# Side-chain substitutions in a minibinder against a TY-Chap domain protein

The target is a TY-Chap central domain-containing protein from Cyanophyceae, the cyanobacteria. Its site combines strands bearing nonpolar side chains with a proline-containing loop, a cluster of aspartates and the end of a helix.

Target sequence: MKFKTSAQQICYDKIEPWVADICKDQYIPPSNLPIFIVPVGSATAMIEVLPWGETESVISAWSYVVTGADITPELMRFLLEQNFDLQFGAFSLDKDGDIRFQASLVGSSCDKNELETSVNAVLKVADDYDDRIIETWGGKRASDRLA

Starting 77-residue minibinder: GLDIEEILEYFRENVKDITEEQLEKIEDILKELAEEKDRKTASELAEEFAKEVAKILSDDDKSVITAMAYYIRVSMK

A model of the two together, with the target as the first chain:
């Protein structure tokens, strides 16, 4: 089932036309996950709508930054230090060790400008850091070329 | 896991003039990747998927291929 709560679905339906306008109808809404996959230039943003209890939702705007990096203590410390310095959002690691940058928004209070600004900021930070991480710890840019 | 039918339906809906021959080739790629899921990460499967499908489709389809590669990454973790 795509949505666990009605609040999650309400938020997803609210932001769908905003996502379409932001990416000029190039977004991709999988039928089985509460996520928009949003091409923006050569980058791709994820906009995920998560339940937060029964009556609220969280919009998670995120991007992969680097995949396949050597996840050393030094890299982990670097990412945490950047999280301290950044104005908004955070780096994280997923189960495969892929590095993400993500920001969370409260679903009920989010408007279009907040969503657009947050998505662009996430992509900007991901782009600002990808080469720096790769240079020292390896991996591939998340916006990796297909060929 | 890898939802082959979701991915194929997405290509049917979003790749202009896709042929059944192309869809069969994409399906074959996905079946081979599904056999490798226990020895490769979701990210490795997604990268291989994007690389192989790009050989079948055109540069105009890059955004659809990339989105489905990202779909593989998030759905298989």
């Amino acid at each position: 089932m795509k949505f666990k709560t009605s609040a999650q679905q309400i938020c997803y339906d609210k932001i769908e036309p905003w996502v379409a306008d932001i990416c000029k109808d190039q977004y991709i809404p999988p039928s089985n996950l509460p996520i928009f996959i949003v091409p923006v230039g050569s980058a791709t943003a994820m906009i995920e709508v998560l339940p937060w209890g029964e009556t609220e939702s969280v919009i998670s705007a995120w991007s992969y930054v680097v995949t396949g990096a050597d996840i050393t203590p030094e890299l982990m410390r670097f990412l945490l230090e950047q999280n301290f310095d950044l104005q908004f959002g955070a780096f994280s690691l997923d189960k495969d060790g892929d590095i993400r940058f993500q920001a969370s928004l409260v679903g009920s209070s989010c408007d279009k400008n907040e969503l657009e600004t947050s998505v662009n900021a996430v992509l900007k930070v991901a782009d600002d850091y990808d080469d720096r991480i790769i240079e020292t710890w390896g991996g591939k840019r998340a916006s990796d070329r297909l060929a | 896991g890898l939802d082959i039918e979701e991915i194929l339906e997405y290509f049917r809906e979003n790749v202009k003039d896709i042929t059944e021959e192309q869809l069969e080739k994409i399906e074959d790629i996905l079946k081979e990747l599904a056999e490798e899921k226990d020895r490769k990460t979701a990210s490795e499967l997604a990268e291989e998927f994007a690389k192989e499908v790009a050989k079948i489709l055109s540069d105009d389809d890059k955004s659809v291929i990339t989105a489905m590669a990202y779909y593989i990454r998030v759905s298989m973790k």

Binder helix 4 lies across target Ile37, Met46, Trp62 and Tyr64. Helix 1 meets the target loop around Ile28 and Ser31, while helix 3 reaches target Leu146.

All structures and binding effects here are computed, and none has been measured. Each mutant is made from, and compared with, the working design, meaning the best design so far. Residues belong to the binder unless labeled as the target's.

## Ser63→Gln and Arg73→Lys

With Ser63→Gln and Arg73→Lys, predicted affinity is higher than that of the starting design. Ser63 has no lasting contact, whereas the longer glutamine rests on target Pro39 and hydrogen-bonds to the backbone of target Gly41 and Ala43. Lys73 preserves arginine's contact with target Tyr64 and adds a salt bridge to target Asp98, although Tyr71 and Lys77 lose hydrogen bonds. Either substitution could account for the gain, and both are kept.

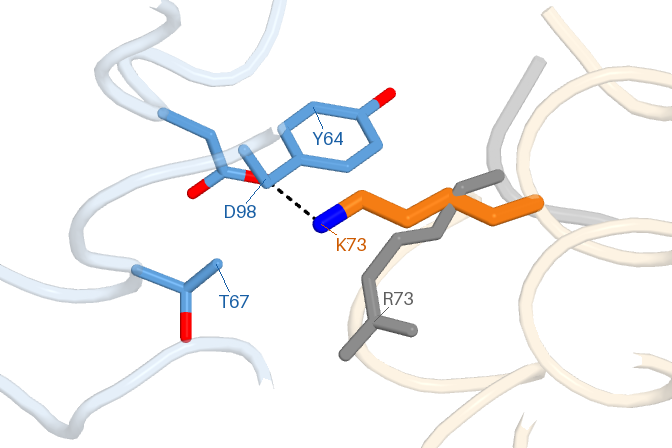
Arg73→Lys, with the old side chain gray, the new one orange, and target Tyr64, Thr67 and Asp98 blue. These views use one predicted model apiece and draw its polar contacts as dashes; some don't hold up in repeat predictions, and the text doesn't count them.

## Val74→Leu

Once Val74→Leu is made, the binder is expected to bind more tightly. Valine in helix 4 contacts target Trp62; leucine, one carbon larger, also reaches target Ile37. It probably fills this hydrophobic patch more completely, and it joins the working design.

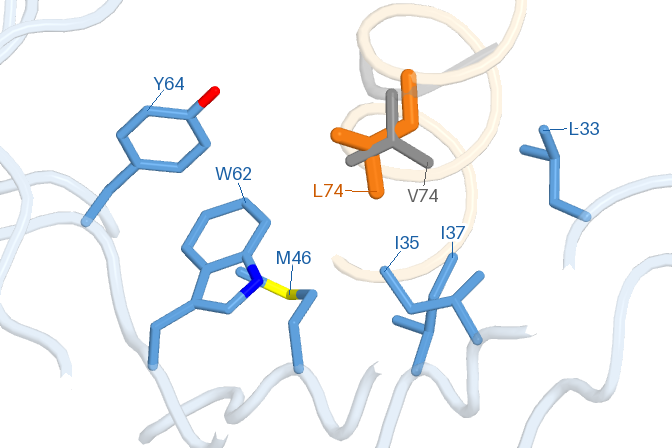
Val74→Leu among target Ile37, Met46, Trp62 and Tyr64.

## Tyr10→Asn

When Tyr10→Asn is modeled, the stability of the complex is essentially unaffected. The helix 1 tyrosine lies against target Ile28 and hydrogen-bonds to the backbone of target Gln26, while asparagine only grazes that isoleucine. Either these contacts contribute little or a new hydrogen bond from Lys73 to target Tyr64 compensates. Tyr10 stays.

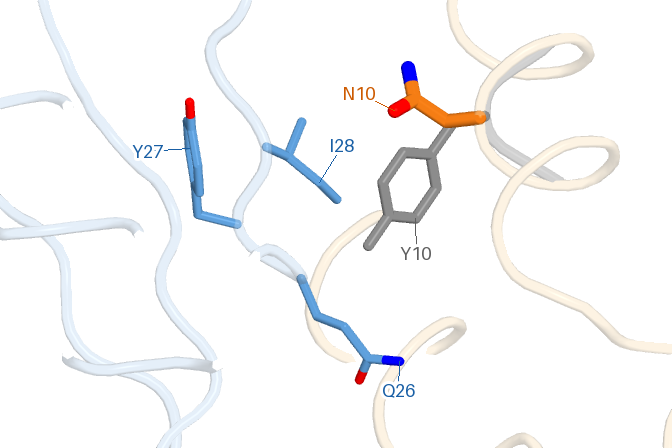
Tyr10→Asn beside target Gln26, Tyr27 and Ile28.

## Ala46→Thr and Ala50→Gln

The mutant carrying Ala46→Thr and Ala50→Gln has lower predicted affinity. In helix 3, Ala50 sits against target Leu146 and Ala46 brushes it. Thr46 makes no stable contact, and Gln50 only skims target Asp144. Larger, polar groups seem poorly suited to this close nonpolar approach, and neither is kept.

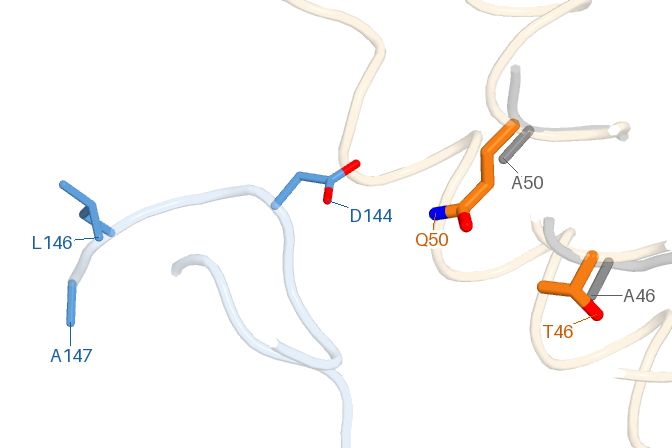
Ala46→Thr and Ala50→Gln near target Asp144, Leu146 and Ala147.

## Lys77→Gln

With Lys77→Gln in place, the binder is predicted to bind much as before. The terminal lysine lies near the similarly charged target Arg100. Glutamine removes that pairing and hydrogen-bonds to target Asp94, but Lys51 now approaches target Lys140. These effects may cancel or simply be small. Lys77 remains.

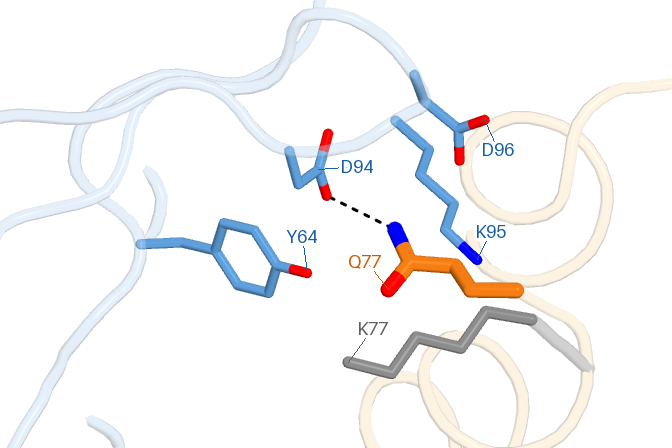
Lys77→Gln with target Tyr64, Asp94 and Asp96.

## Ala54→Ser

Modeling Ala54→Ser leaves the complex about as stable as before. Neither side chain at this helix 3 position engages the target, which probably explains the tolerance, despite some reshuffling around target Asp94 and Asp96. The working design is unchanged.

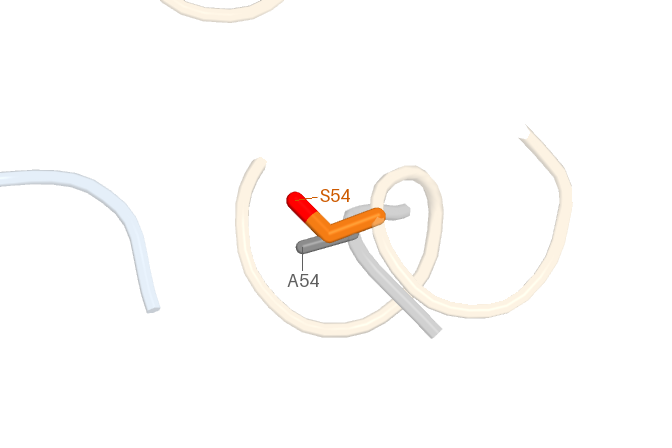
Ala54→Ser, with no target residue near enough to show.

## Glu6→Val and Tyr71→Arg

For Glu6→Val with Tyr71→Arg, computed affinity is far lower. Glu6 in helix 1 hydrogen-bonds to the backbone and side chain of target Ser31, which valine's side chain cannot do. Arg71 still meets target Ile37 but trades ring packing on target Pro30 for a hydrogen bond to the backbone of target Pro29. Either loss could matter, and both substitutions are dropped.

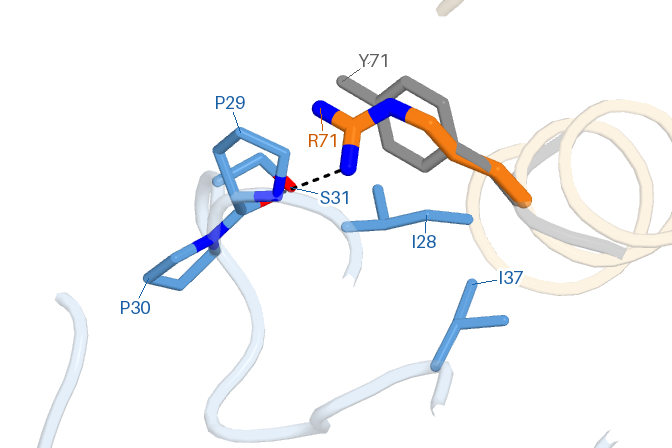
Tyr71→Arg near target Pro29, Pro30 and Ile37.

## Glu6→Asn, Glu47→Gly and Tyr71→Phe

Once Glu6→Asn, Glu47→Gly and Tyr71→Phe are introduced, binding is expected to be much looser. Phenylalanine preserves the packing against target Pro30 and Ile37, but Asn6 loses the hydrogen bonds to target Ser31. Gly47 gives up salt bridges to target Lys140 and Arg145, and glycine may also weaken helix 3. The binder shifts on the target. Lost polar anchors are a plausible cause, though none is tested alone, and the mutant is set aside.

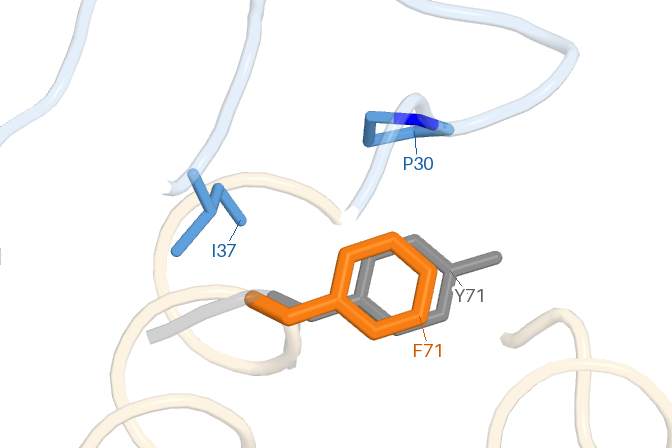
Tyr71→Phe against target Pro30 and Ile37.

## Tyr10→Phe and Thr66→Ile

When Tyr10→Phe and Thr66→Ile are modeled, the complex is destabilized. Without its hydroxyl, residue 10 loses the hydrogen bond to target Gln26, and its packing moves from target Ile28 to target Pro30 and Ile37. Ile66 in helix 4 keeps threonine's contact with target Leu146 and adds target Ser143. These contacts do not clearly explain the decline. Neither substitution is retained.

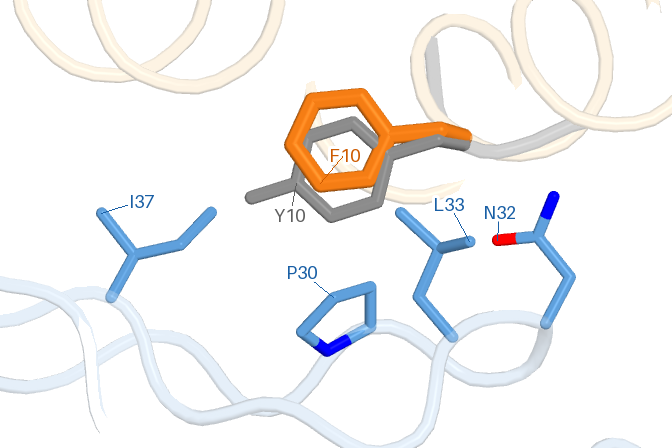
Tyr10→Phe near target Pro30, Asn32 and Ile37, with the old binder superimposed on the new pose.

## Thr41→Ser and Tyr71→Gln

Predicted affinity falls with Thr41→Ser and Tyr71→Gln. Loop residue 41 only brushes target Asp96 in either form. Gln71 still meets target Pro30 and Ile37, but Leu74 loses contact with that isoleucine. A flexible amide may support this nonpolar patch less well than a ring, although serine could share the blame. Both are discarded.

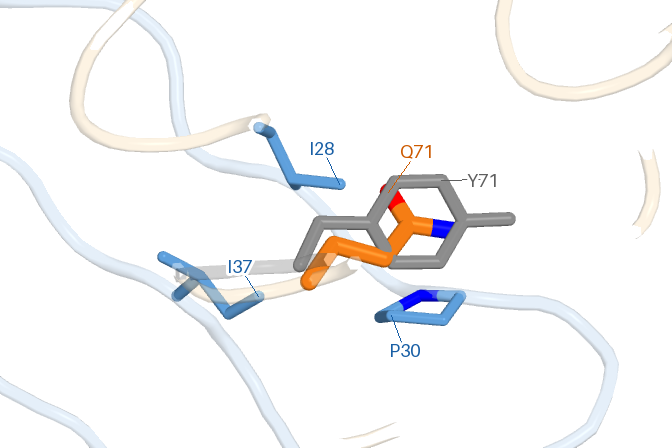
Tyr71→Gln with target Ile28, Pro30 and Ile37.

## Tyr10→Leu, Gln63→Val and Leu74→Pro

With Tyr10→Leu, Gln63→Val and Leu74→Pro, the binder is predicted to hold the target far more loosely. Val63 still touches target Pro39 but cannot make glutamine's hydrogen bonds. Pro74 meets target Tyr64 instead of target Ile37 and Trp62, and, lacking a backbone NH, may distort helix 4. The binder repositions, with Leu10 on target Pro30 and Glu6 losing its bonds to target Ser31. None of these substitutions carries forward.

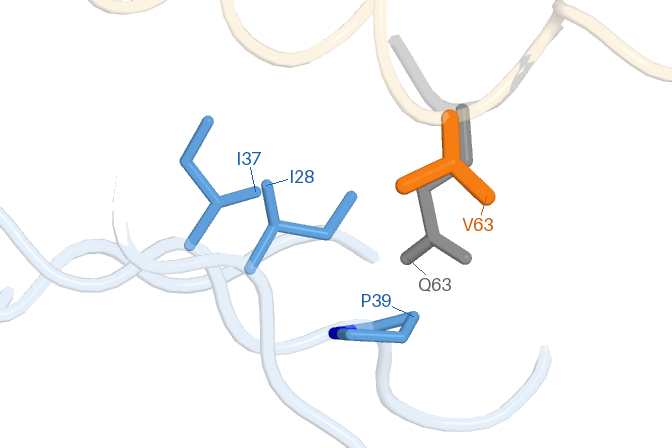
Gln63→Val near target Ile28, Ile37 and Pro39, with the old binder superimposed on the new pose.

## Asp3→Thr and Ala50→Ile

Modeling Asp3→Thr with Ala50→Ile greatly destabilizes the complex. Originally, loop residue Asp3 grazes target Ser31 and Ala50 rests on target Leu146. The mutant cannot be placed reliably, so its contacts are unknown. Crowding at position 50 would agree with the earlier glutamine result, but remains an inference. The working design stands.

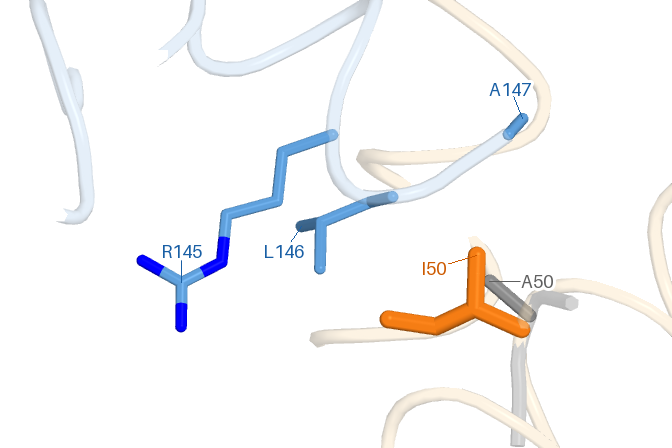
Ala50→Ile near target Arg145, Leu146 and Ala147, with the mutant superimposed on the earlier design's pose.

## Tyr10→Lys, Ala42→Ser and Lys62→Glu

The combination of Tyr10→Lys, Ala42→Ser and Lys62→Glu has lower computed affinity. Lys10 replaces tyrosine's contacts with a hydrogen bond to the backbone of target Pro29, while residue 42 stays marginal to target Asp96. The charge reversal in helix 4 removes Lys62's contact with target Ala147, and Leu74 loses target Ile37. Reduced packing may be responsible, and the mutant is not kept.

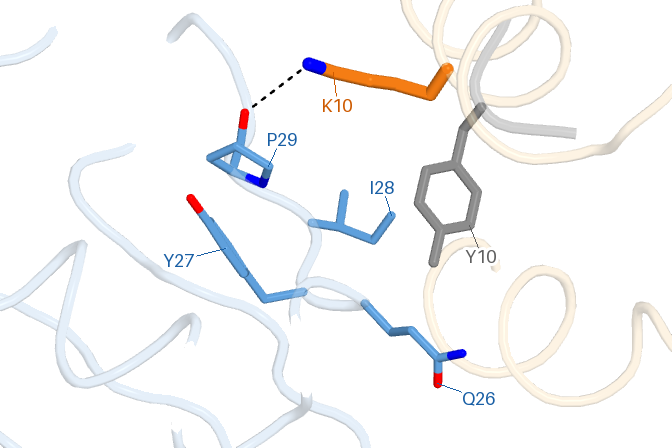
Tyr10→Lys beside target Gln26, Ile28 and Pro29.

## Asn14→Leu, Ala67→Met and Tyr70→Leu

Once Asn14→Leu, Ala67→Met and Tyr70→Leu are made, the binder is expected to bind more tightly. Leu14 in helix 1 reaches target Gln26 and Ile28, where asparagine has no lasting contact. In helix 4, Ala67 scarcely reaches the surface, whereas flexible methionine spreads across target Tyr27, Ile28, Ile37 and Pro39. Leu70 keeps target Thr44 and Tyr64 while exchanging target Leu146 for target Met46. Greater burial of nonpolar surface probably helps, and all three enter the working design.

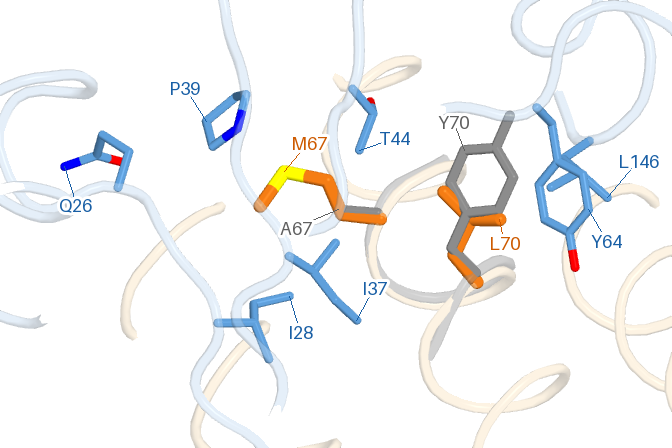
Ala67→Met and Tyr70→Leu among target Ile28, Ile37, Pro39, Thr44 and Tyr64.

## Glu27→Arg, Thr41→Ser and Lys77→Gln

When Glu27→Arg, Thr41→Ser and Lys77→Gln are modeled, stability is about the same. Residue 27 in helix 2 makes no steady contact, and Ser41 gains only a glancing one with target Asp96. Gln77 exchanges a salt bridge to target Asp94 for a hydrogen bond while removing the charge near target Arg100, perhaps an even trade. None is adopted.

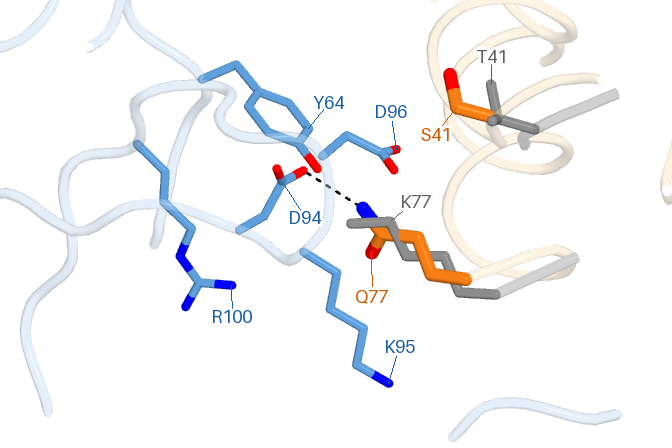
Lys77→Gln and Thr41→Ser near target Asp94, Asp96 and Arg100.

## Leu14→Ala

Leu14→Ala lowers predicted affinity. Alanine is too short to maintain leucine's packing against target Gln26 and Ile28. This single substitution indicates that Leu14 itself contributes, although the shares of Met67 and Leu70 remain unresolved. Leucine is retained.

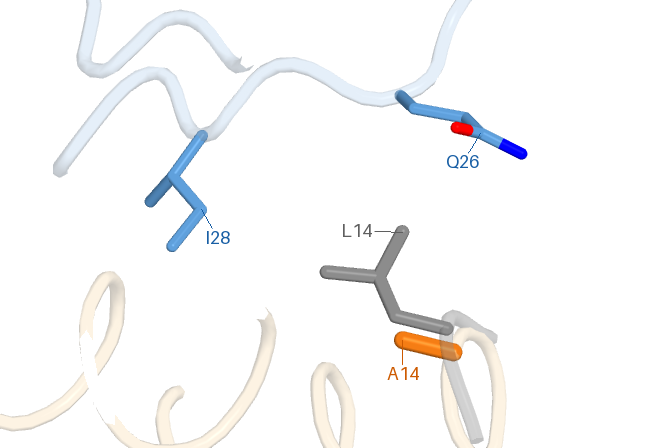
Leu14→Ala beside target Gln26 and Ile28.

## The resulting design

The best design overall combines Asn14→Leu, Ser63→Gln, Ala67→Met, Tyr70→Leu, Arg73→Lys and Val74→Leu. It is predicted to bind far better than the starting design, and its interface is modeled with confidence.

Final sequence: GLDIEEILEYFRELVKDITEEQLEKIEDILKELAEEKDRKTASELAEEFAKEVAKILSDDDKQVITMMALYIKLSMK

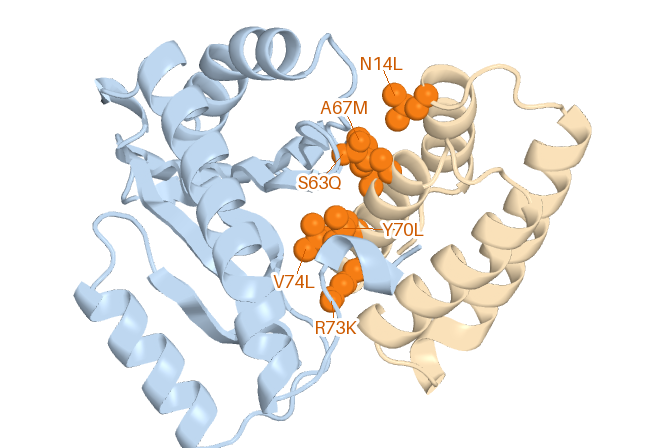
The final complex, with the target pale blue, the binder pale orange and the substituted side chains as orange spheres.

## What the target asks of a binder

The predictions favor a broad nonpolar face over target Ile28, Ile37, Pro39, Met46 and Trp62. Leucines at positions 14 and 74 have the most direct support. Met67 and Leu70 are supported as part of a group, and Met68 and Tyr71 complete the face.

Around it, the models favor polar side chains that reach specific partners: Glu6 to target Ser31, Gln63 to the backbone of target Ala43, Glu47 to target Arg145, and Lys73 to target Asp98. Asparagine at 10, serine at 54 and glutamine at 77 appear tolerated but bring no gain.

On the evidence of combined substitutions, the predictions disfavor enlarging Ala50 against target Leu146, removing the polar anchors, replacing Tyr71 with a flexible polar residue, and placing proline in helix 4.